# Tuning a nanobody against a Weissella DUF1828 protein

The target is a DUF1828 domain-containing protein from Weissella.

Target sequence: MIDITQLENAWRSENGPKPRFEKMTADIVKIETSYLDVEGLPITLYVYEESSLFGSQLRISDGGYVTEDLALAEGRGELTRSELNDVKTQLKGTDVRLDKRDASLYMKTKFEDYDVDVVRLCETIQRLQQ

Starting nanobody, numbered sequentially along the chain: DVQLVESGGGLVQAGGSLRLSCAASGFTLFTFYMYWGRQAPGKGREWVSGIRYDSGRTAYASSVKGRFTISRDNAKNTLYLQMNNLKPEDTALYYCARKVRIGGATEYWGQGTQVTVSS

Predicted starting complex, target first:
């Protein structure tokens, strides 16, 4: 279970204006950032815990919206495998990963660094949407 | 239990209109897209229209653009498809679908509602 108050208090001002936080479920926090997408709307990300062999770890995800927007521009509900590979290629050299099963863009993060990684994911999203 | 229940289908003459509804239960809507698909007899499934969670963006297959309008009512947890100027080639089983992409991929769809357009 993720504590919204802890996330809010951990946001460092050098990473920009504090996002708006909203609990979506017991396990998922929605973060409405100050970064704007290609439509001029706030980029919204999702923070949740995932289990690993060494305990829990945070994941920051776009919820699949970037690849869904790409598919919608083509008049489809999802990207082809080839198009997903193109996205994966564009992510090379970054810490942003493509989950090809759900087409989400995500980063693995730690609580102490989540705000930096939110910024990194937003910047990557903006670059991909150019 | 996640359920999607479509309604509003029926028999209509070409040029007519129908409004389909998709009632969702058993989950909280996330920022994922919801969409309408259709399947004509003997054909594969066709994506018809999708809507982004914040209703800031909709998209349509070229075959329905300008005739169909997707919308949703968050208070009723319901997705709609307004279909105008219907054509015989719109005859199909129409279904709504949702993908949940946070914490893993899961796709839910309803049983569908039949739309039959007579010439």

All structures and outcomes here are computed predictions, with no experimental measurements behind them.

## 1. What does D54->S do in the binder's CDR2?

Computed binding goes up, and this candidate becomes the working design. Aspartate has no steady partner, and serine only grazes target L41. Nearby, binder Y53 gains packing against target Y65, although binder K99 and R101 lose salt bridges. Removing a negative charge may suit this acidic part of the target.

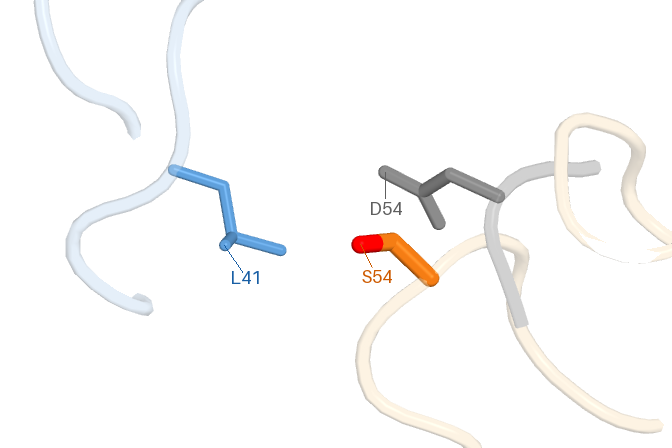
D54->S beside target L41, with the old side chain gray, the new one orange and the target blue. Each close-up shows one of several predicted models, with close polar atoms joined by dashes; a bond that most other predictions lack is treated as absent in the text.

## 2. How does CDR3 take R101->G with I102->V?

Predicted affinity is much lower. Binder R101 normally hydrogen-bonds to the backbone of target D102, while I102 rests on target I28 and Y46. With both shortened, no reliable bound structure emerges, and neither mutation can be singled out.

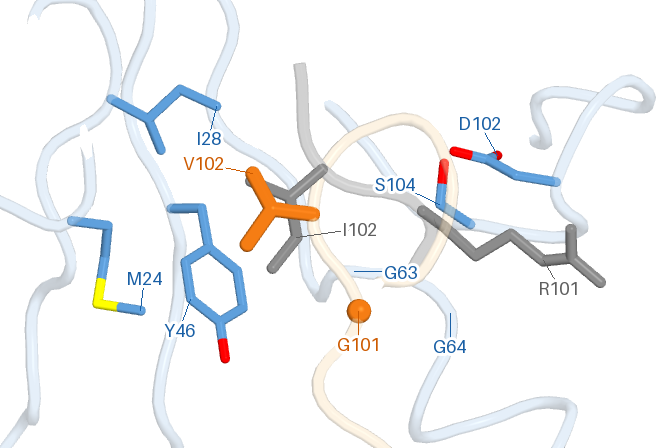
R101->G and I102->V near target I28, Y46 and D102.

## 3. What about Y33->Q in CDR1, with R52->K and S55->N in CDR2?

This candidate is predicted to bind more weakly. Glutamine keeps the tyrosine's contact with target E68 but loses Y65. Lysine preserves salt bridges to target E39 and D69 but drops D37, perhaps because it lacks arginine's broad charged tip. Binder position 55 hydrogen-bonds to target E39 either way.

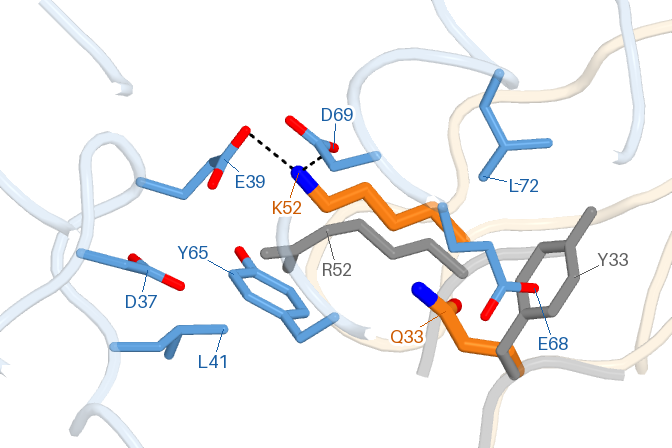
R52->K and Y33->Q among target D37, E39, Y65, E68 and D69.

## 4. What follows from T28->S in CDR1 plus R52->L?

The predicted effect is negative. Binder position 28 makes no lasting contact before or after. Leucine lies against target Y65, D69 and L72, but cannot form arginine's salt bridges to D37, E39 and D69, a plausible cost on so acidic a surface.

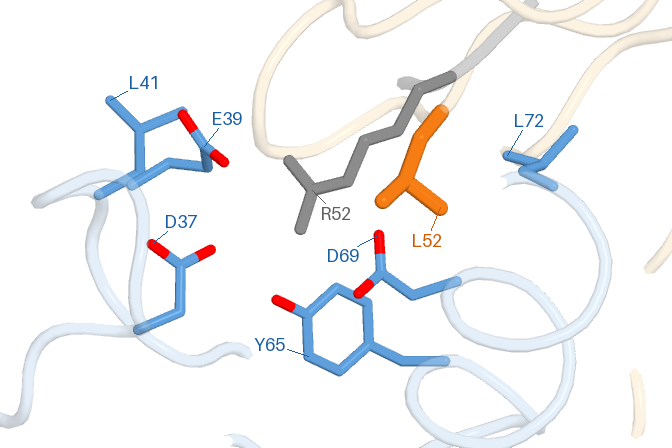
R52->L with target D37, E39, Y65, D69 and L72.

## 5. What if Y33->N, S55->G and R101->G alter all three loops?

The combination is predicted to be harmless but no improvement, so it is not kept. Asparagine retains packing on target Y65 and E68 and adds a hydrogen bond to E68. Binder S54 takes over the bond to target E39 from position 55, and G101 bonds to the backbone of target G63 in place of D102. These replacements may offset the losses.

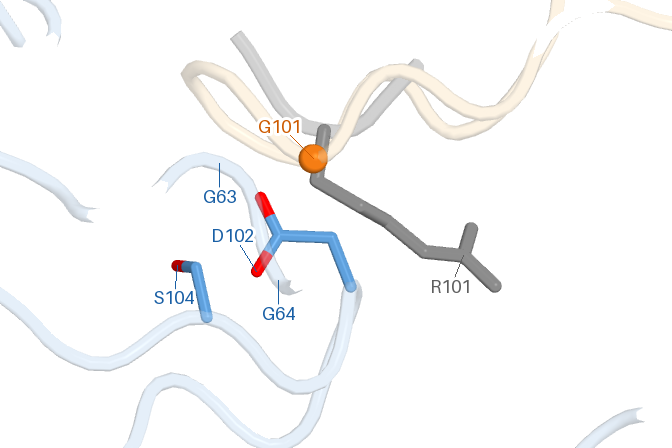
R101->G beside target G63, G64 and D102.

## 6. How does A59->Q in CDR2 fare with R101->Y?

Computed binding falls steeply. In the working design, the small alanine sits against target L72 and the arginine against target D102. Bulkier shapes may fit poorly, but this candidate gives no dependable complex in which to check.

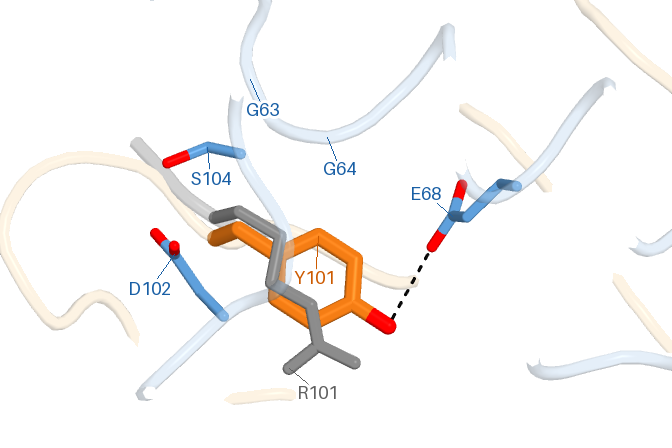
R101->Y near target G63, E68 and D102.

## 7. What does R52->L do alone?

It is predicted to be very harmful. Leucine meets target Y65, E68 and D69, but arginine's salt bridges vanish, as does the bond from binder S55 to target E39. In this setting, packing apparently cannot repay those losses. The contacts do not explain why the drop is milder with T28->S present.

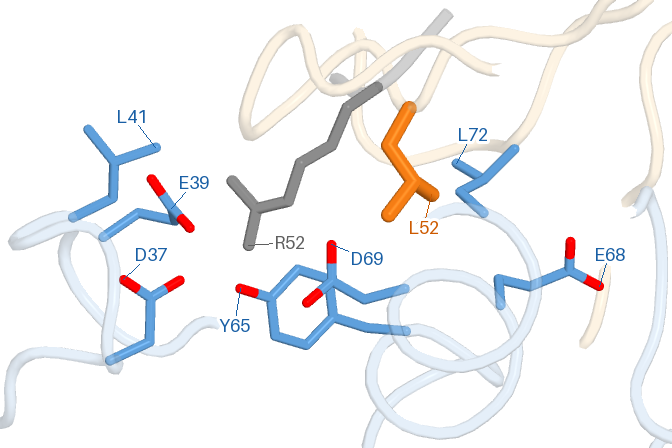
R52->L among target D37, E39, Y65, E68 and D69.

## 8. Where does T31->V in CDR1 lead, paired with I102->V?

The candidate is predicted to bind far more weakly, and its placement is uncertain. Binder T31 only brushes target K30 and Y65, whereas I102 leans on target I28 and Y46. Both candidates carrying V102 fare badly, which casts suspicion on the shorter side chain without isolating it.

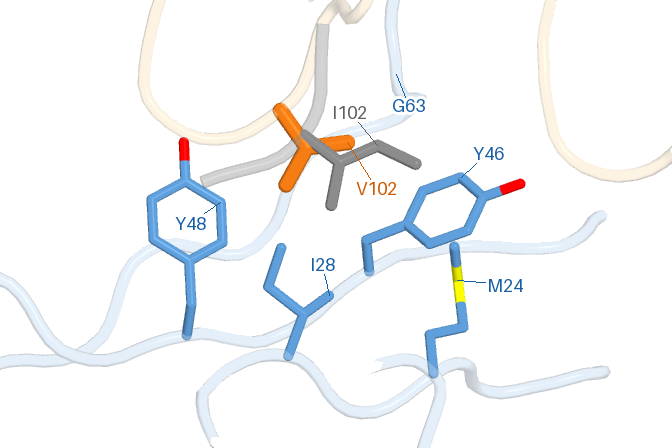
I102->V near target I28, Y46 and Y48.

## 9. What happens with F32->W in CDR1 and R57->G in CDR2?

Predicted affinity drops sharply. Tryptophan touches target M24, just as phenylalanine does. Glycine gives up arginine's packing and salt bridge with target E39 and merely skims L72. The missing charge pair is a likely cause, though the larger ring could contribute.

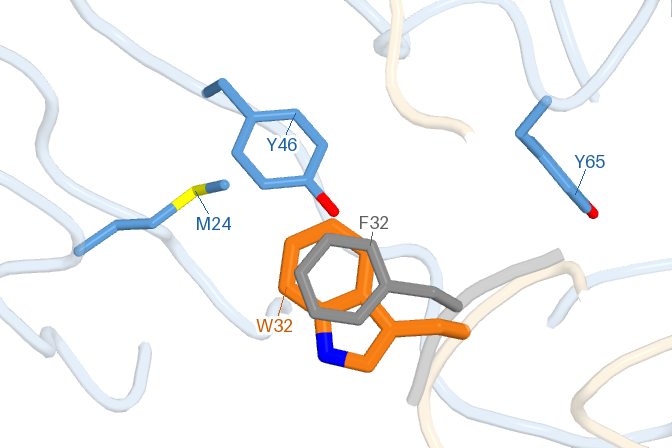
F32->W beside target M24, Y46 and Y65.

## 10. How about F32->L, with K99->S and I102->L in CDR3?

The predicted effect is strongly negative. Binder F32 ordinarily contacts target M24, and I102 contacts target I28 and Y46. Binder K99 lies along target E68 and bonds to the backbone of G77, a reach serine probably lacks. Without a credible new complex, the cause stays open.

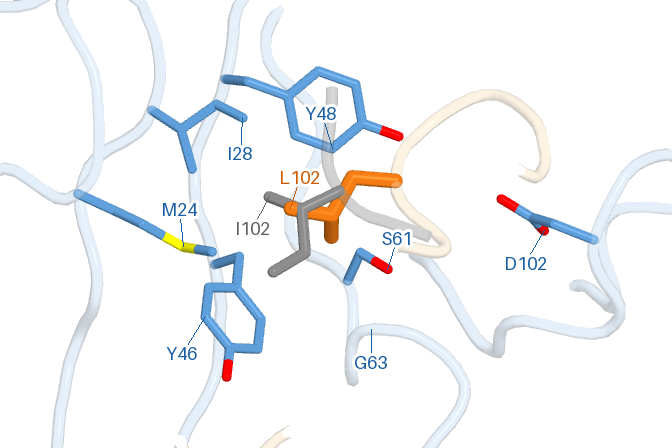
I102->L with target M24, I28, Y46 and Y48.

## 11. What comes of combining R101->Y and I102->L?

Computed binding goes far down. No trustworthy arrangement shows what replaces the contacts with target D102, I28 and Y46. Leucine matches isoleucine in size but branches differently, so shape may matter, though tyrosine could equally be responsible.

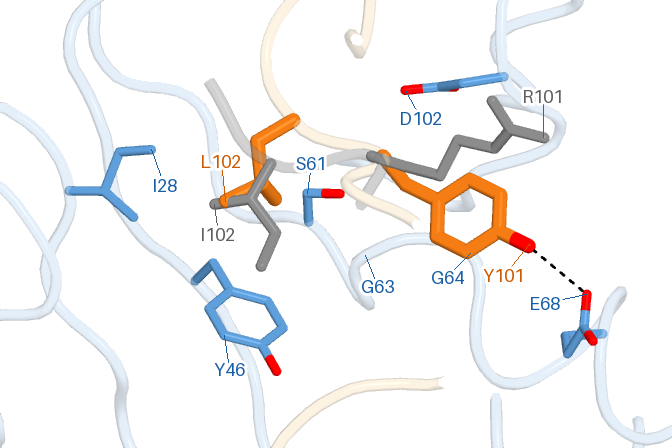
R101->Y and I102->L near target I28, Y46 and D102.

## 12. What does R52->L do alongside R101->M and A105->V in CDR3?

This candidate is predicted to bind more tightly, and all three mutations join D54->S in the working design. Leucine again trades salt bridges for packing on target Y65, E68 and D69. Methionine loses arginine's hydrogen bond but lies against target G64, E68 and D102. Valine reaches target D102, where alanine has no steady contact.

Since R52->L alone is predicted to be very harmful, the CDR3 pair appears to compensate, perhaps through closer packing. A mutation's effect can depend on its company.

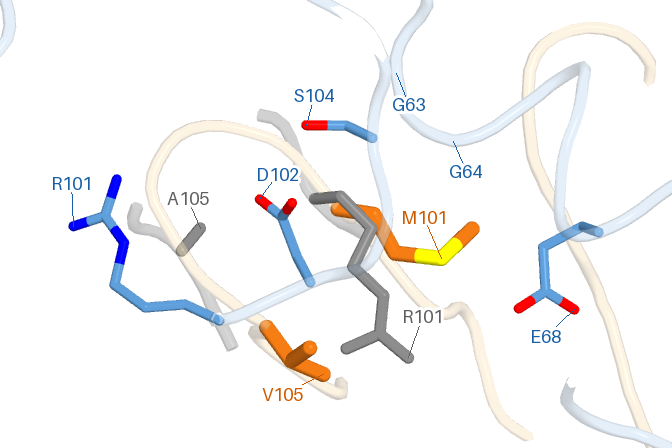
R101->M and A105->V with target G64, E68 and D102.

## 13. What if Y33->D in CDR1 and G103->R in CDR3 add charges?

Predicted affinity is far lower, with no convincing bound geometry. Binder Y33 normally rests on target E68 and L72, so aspartate may be repelled by E68. Binder G103 bonds through its backbone to target D102, an arrangement a long side chain might disturb.

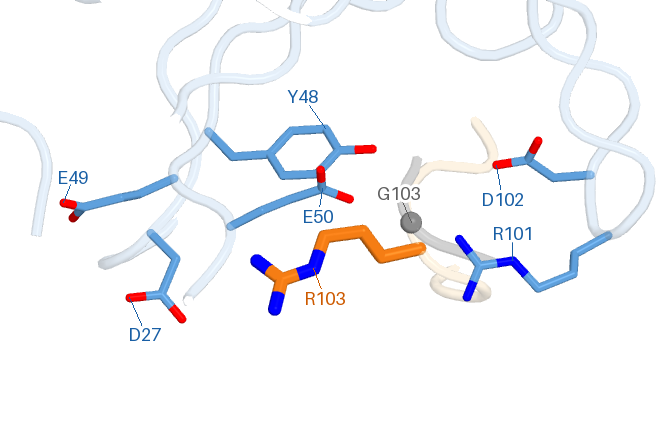
G103->R near target Y48, E50 and D102.

## 14. How do T28->S and S55->N behave together?

The pair is predicted to be helpful and enters the working design. Binder position 28 still has no steady partner. Serine 55 now only grazes the target, whereas the longer asparagine packs against target E39 and hydrogen-bonds to D69. Binder V100 and I102 also gain contact with target M24. The new bond is an appealing explanation, but T28->S may share the credit.

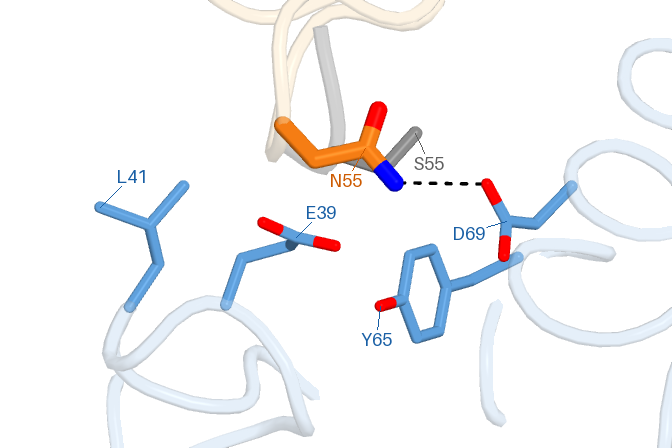
S55->N beside target E39, Y65 and D69.

## 15. How does CDR3 respond to I102->W with G103->P?

Computed binding falls a long way. Isoleucine nestles among target M24, I28, Y46, Y48 and G63, of which tryptophan keeps only I28. Proline touches target Y48, but binder positions 103 and 104 lose their backbone bonds to target D102. Proline's rigidity and missing amide hydrogen could account for that.

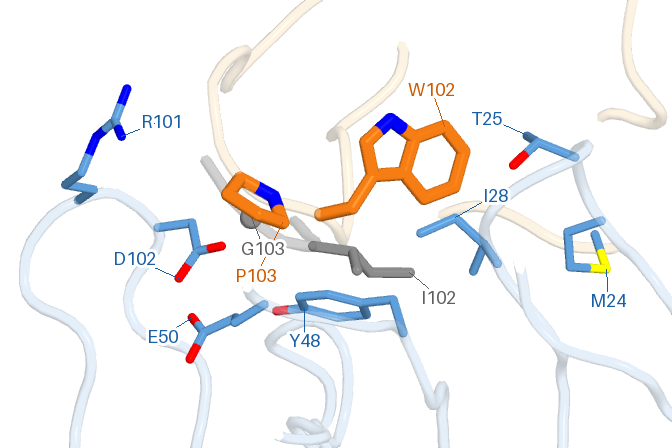
I102->W and G103->P with target I28, Y48 and D102.

## 16. And I102->W by itself?

Predicted affinity is lower, though less severely. Tryptophan holds target I28, Y46 and Y48 but loses M24 and G63, suggesting that its flat ring fits less well than isoleucine. The comparison also implies that proline adds harm in the previous candidate.

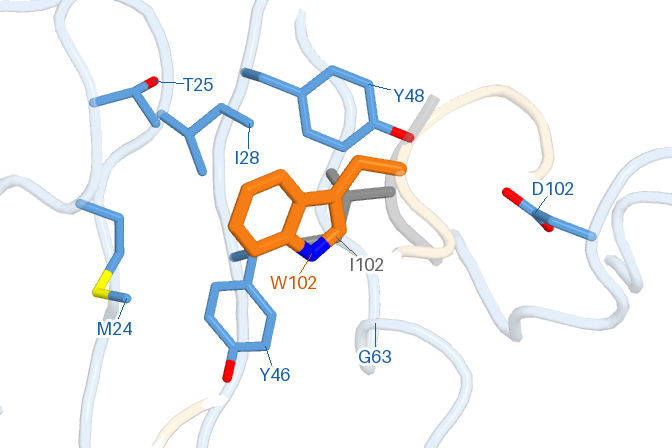
I102->W among target M24, I28, Y46, Y48 and G63.

## 17. What do F32->I and M34->E bring to CDR1?

The predicted effect is positive, and both are kept. The nanobody shifts on the target, with position 32 leaving target M24 for Y46, G63 and Y65. Binder F30 gains packing on target E22, K23 and M24, while binder V100 loses M24. Position 34 has no steady contact in either form, so any contribution is probably indirect. Either mutation could drive the shift.

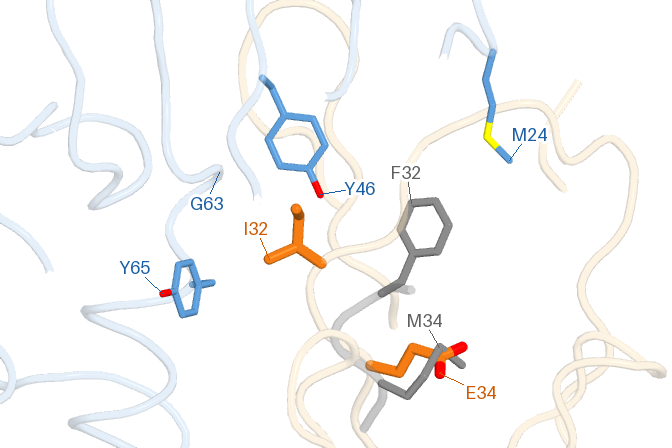
F32->I and M34->E with target M24, Y46, G63 and Y65.

## What does this target want from a binder?

Candidate 17 is the best overall, with a confidently modelled interface and much higher predicted affinity than the start. It carries T28->S, F32->I, M34->E, R52->L, D54->S, S55->N, R101->M and A105->V.

Final sequence: DVQLVESGGGLVQAGGSLRLSCAASGFSLFTIYEYWGRQAPGKGREWVSGILYSNGRTAYASSVKGRFTISRDNAKNTLYLQMNNLKPEDTALYYCARKVMIGGVTEYWGQGTQVTVSS

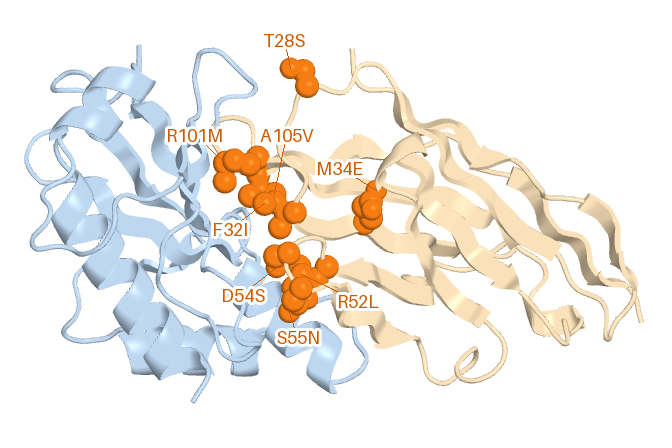
The final complex, with the target pale blue, the binder pale orange and the changed side chains as orange spheres.

The predictions favor hydrophobic side chains over the target patch around M24, I28, Y46 and Y48. Binder F30, I32 and M101 supply them in the final complex, where M101 takes over contacts earlier made by I102. Around target Y65, E68 and L72, they favor aromatic or aliphatic packing from binder Y33, framework W47, L52 and the small A59.

For the target's acids, the modelled partners are positive or hydrogen-bonding groups: binder R57 for target E39 and D69, binder K99 for target E68, binder N55 for target D69, and the backbone of binder V105 for target D102.

The predictions argue against aspartate at binder position 54, leucine at 52 without the accompanying CDR3 mutations and, at least before the shift, tryptophan at 102 or proline added at 103. More tentatively, because these come only in combinations, they discourage valine or leucine at 102, tyrosine at 101, arginine at 103, an acid at 33, and removing the charge of R57 or K99.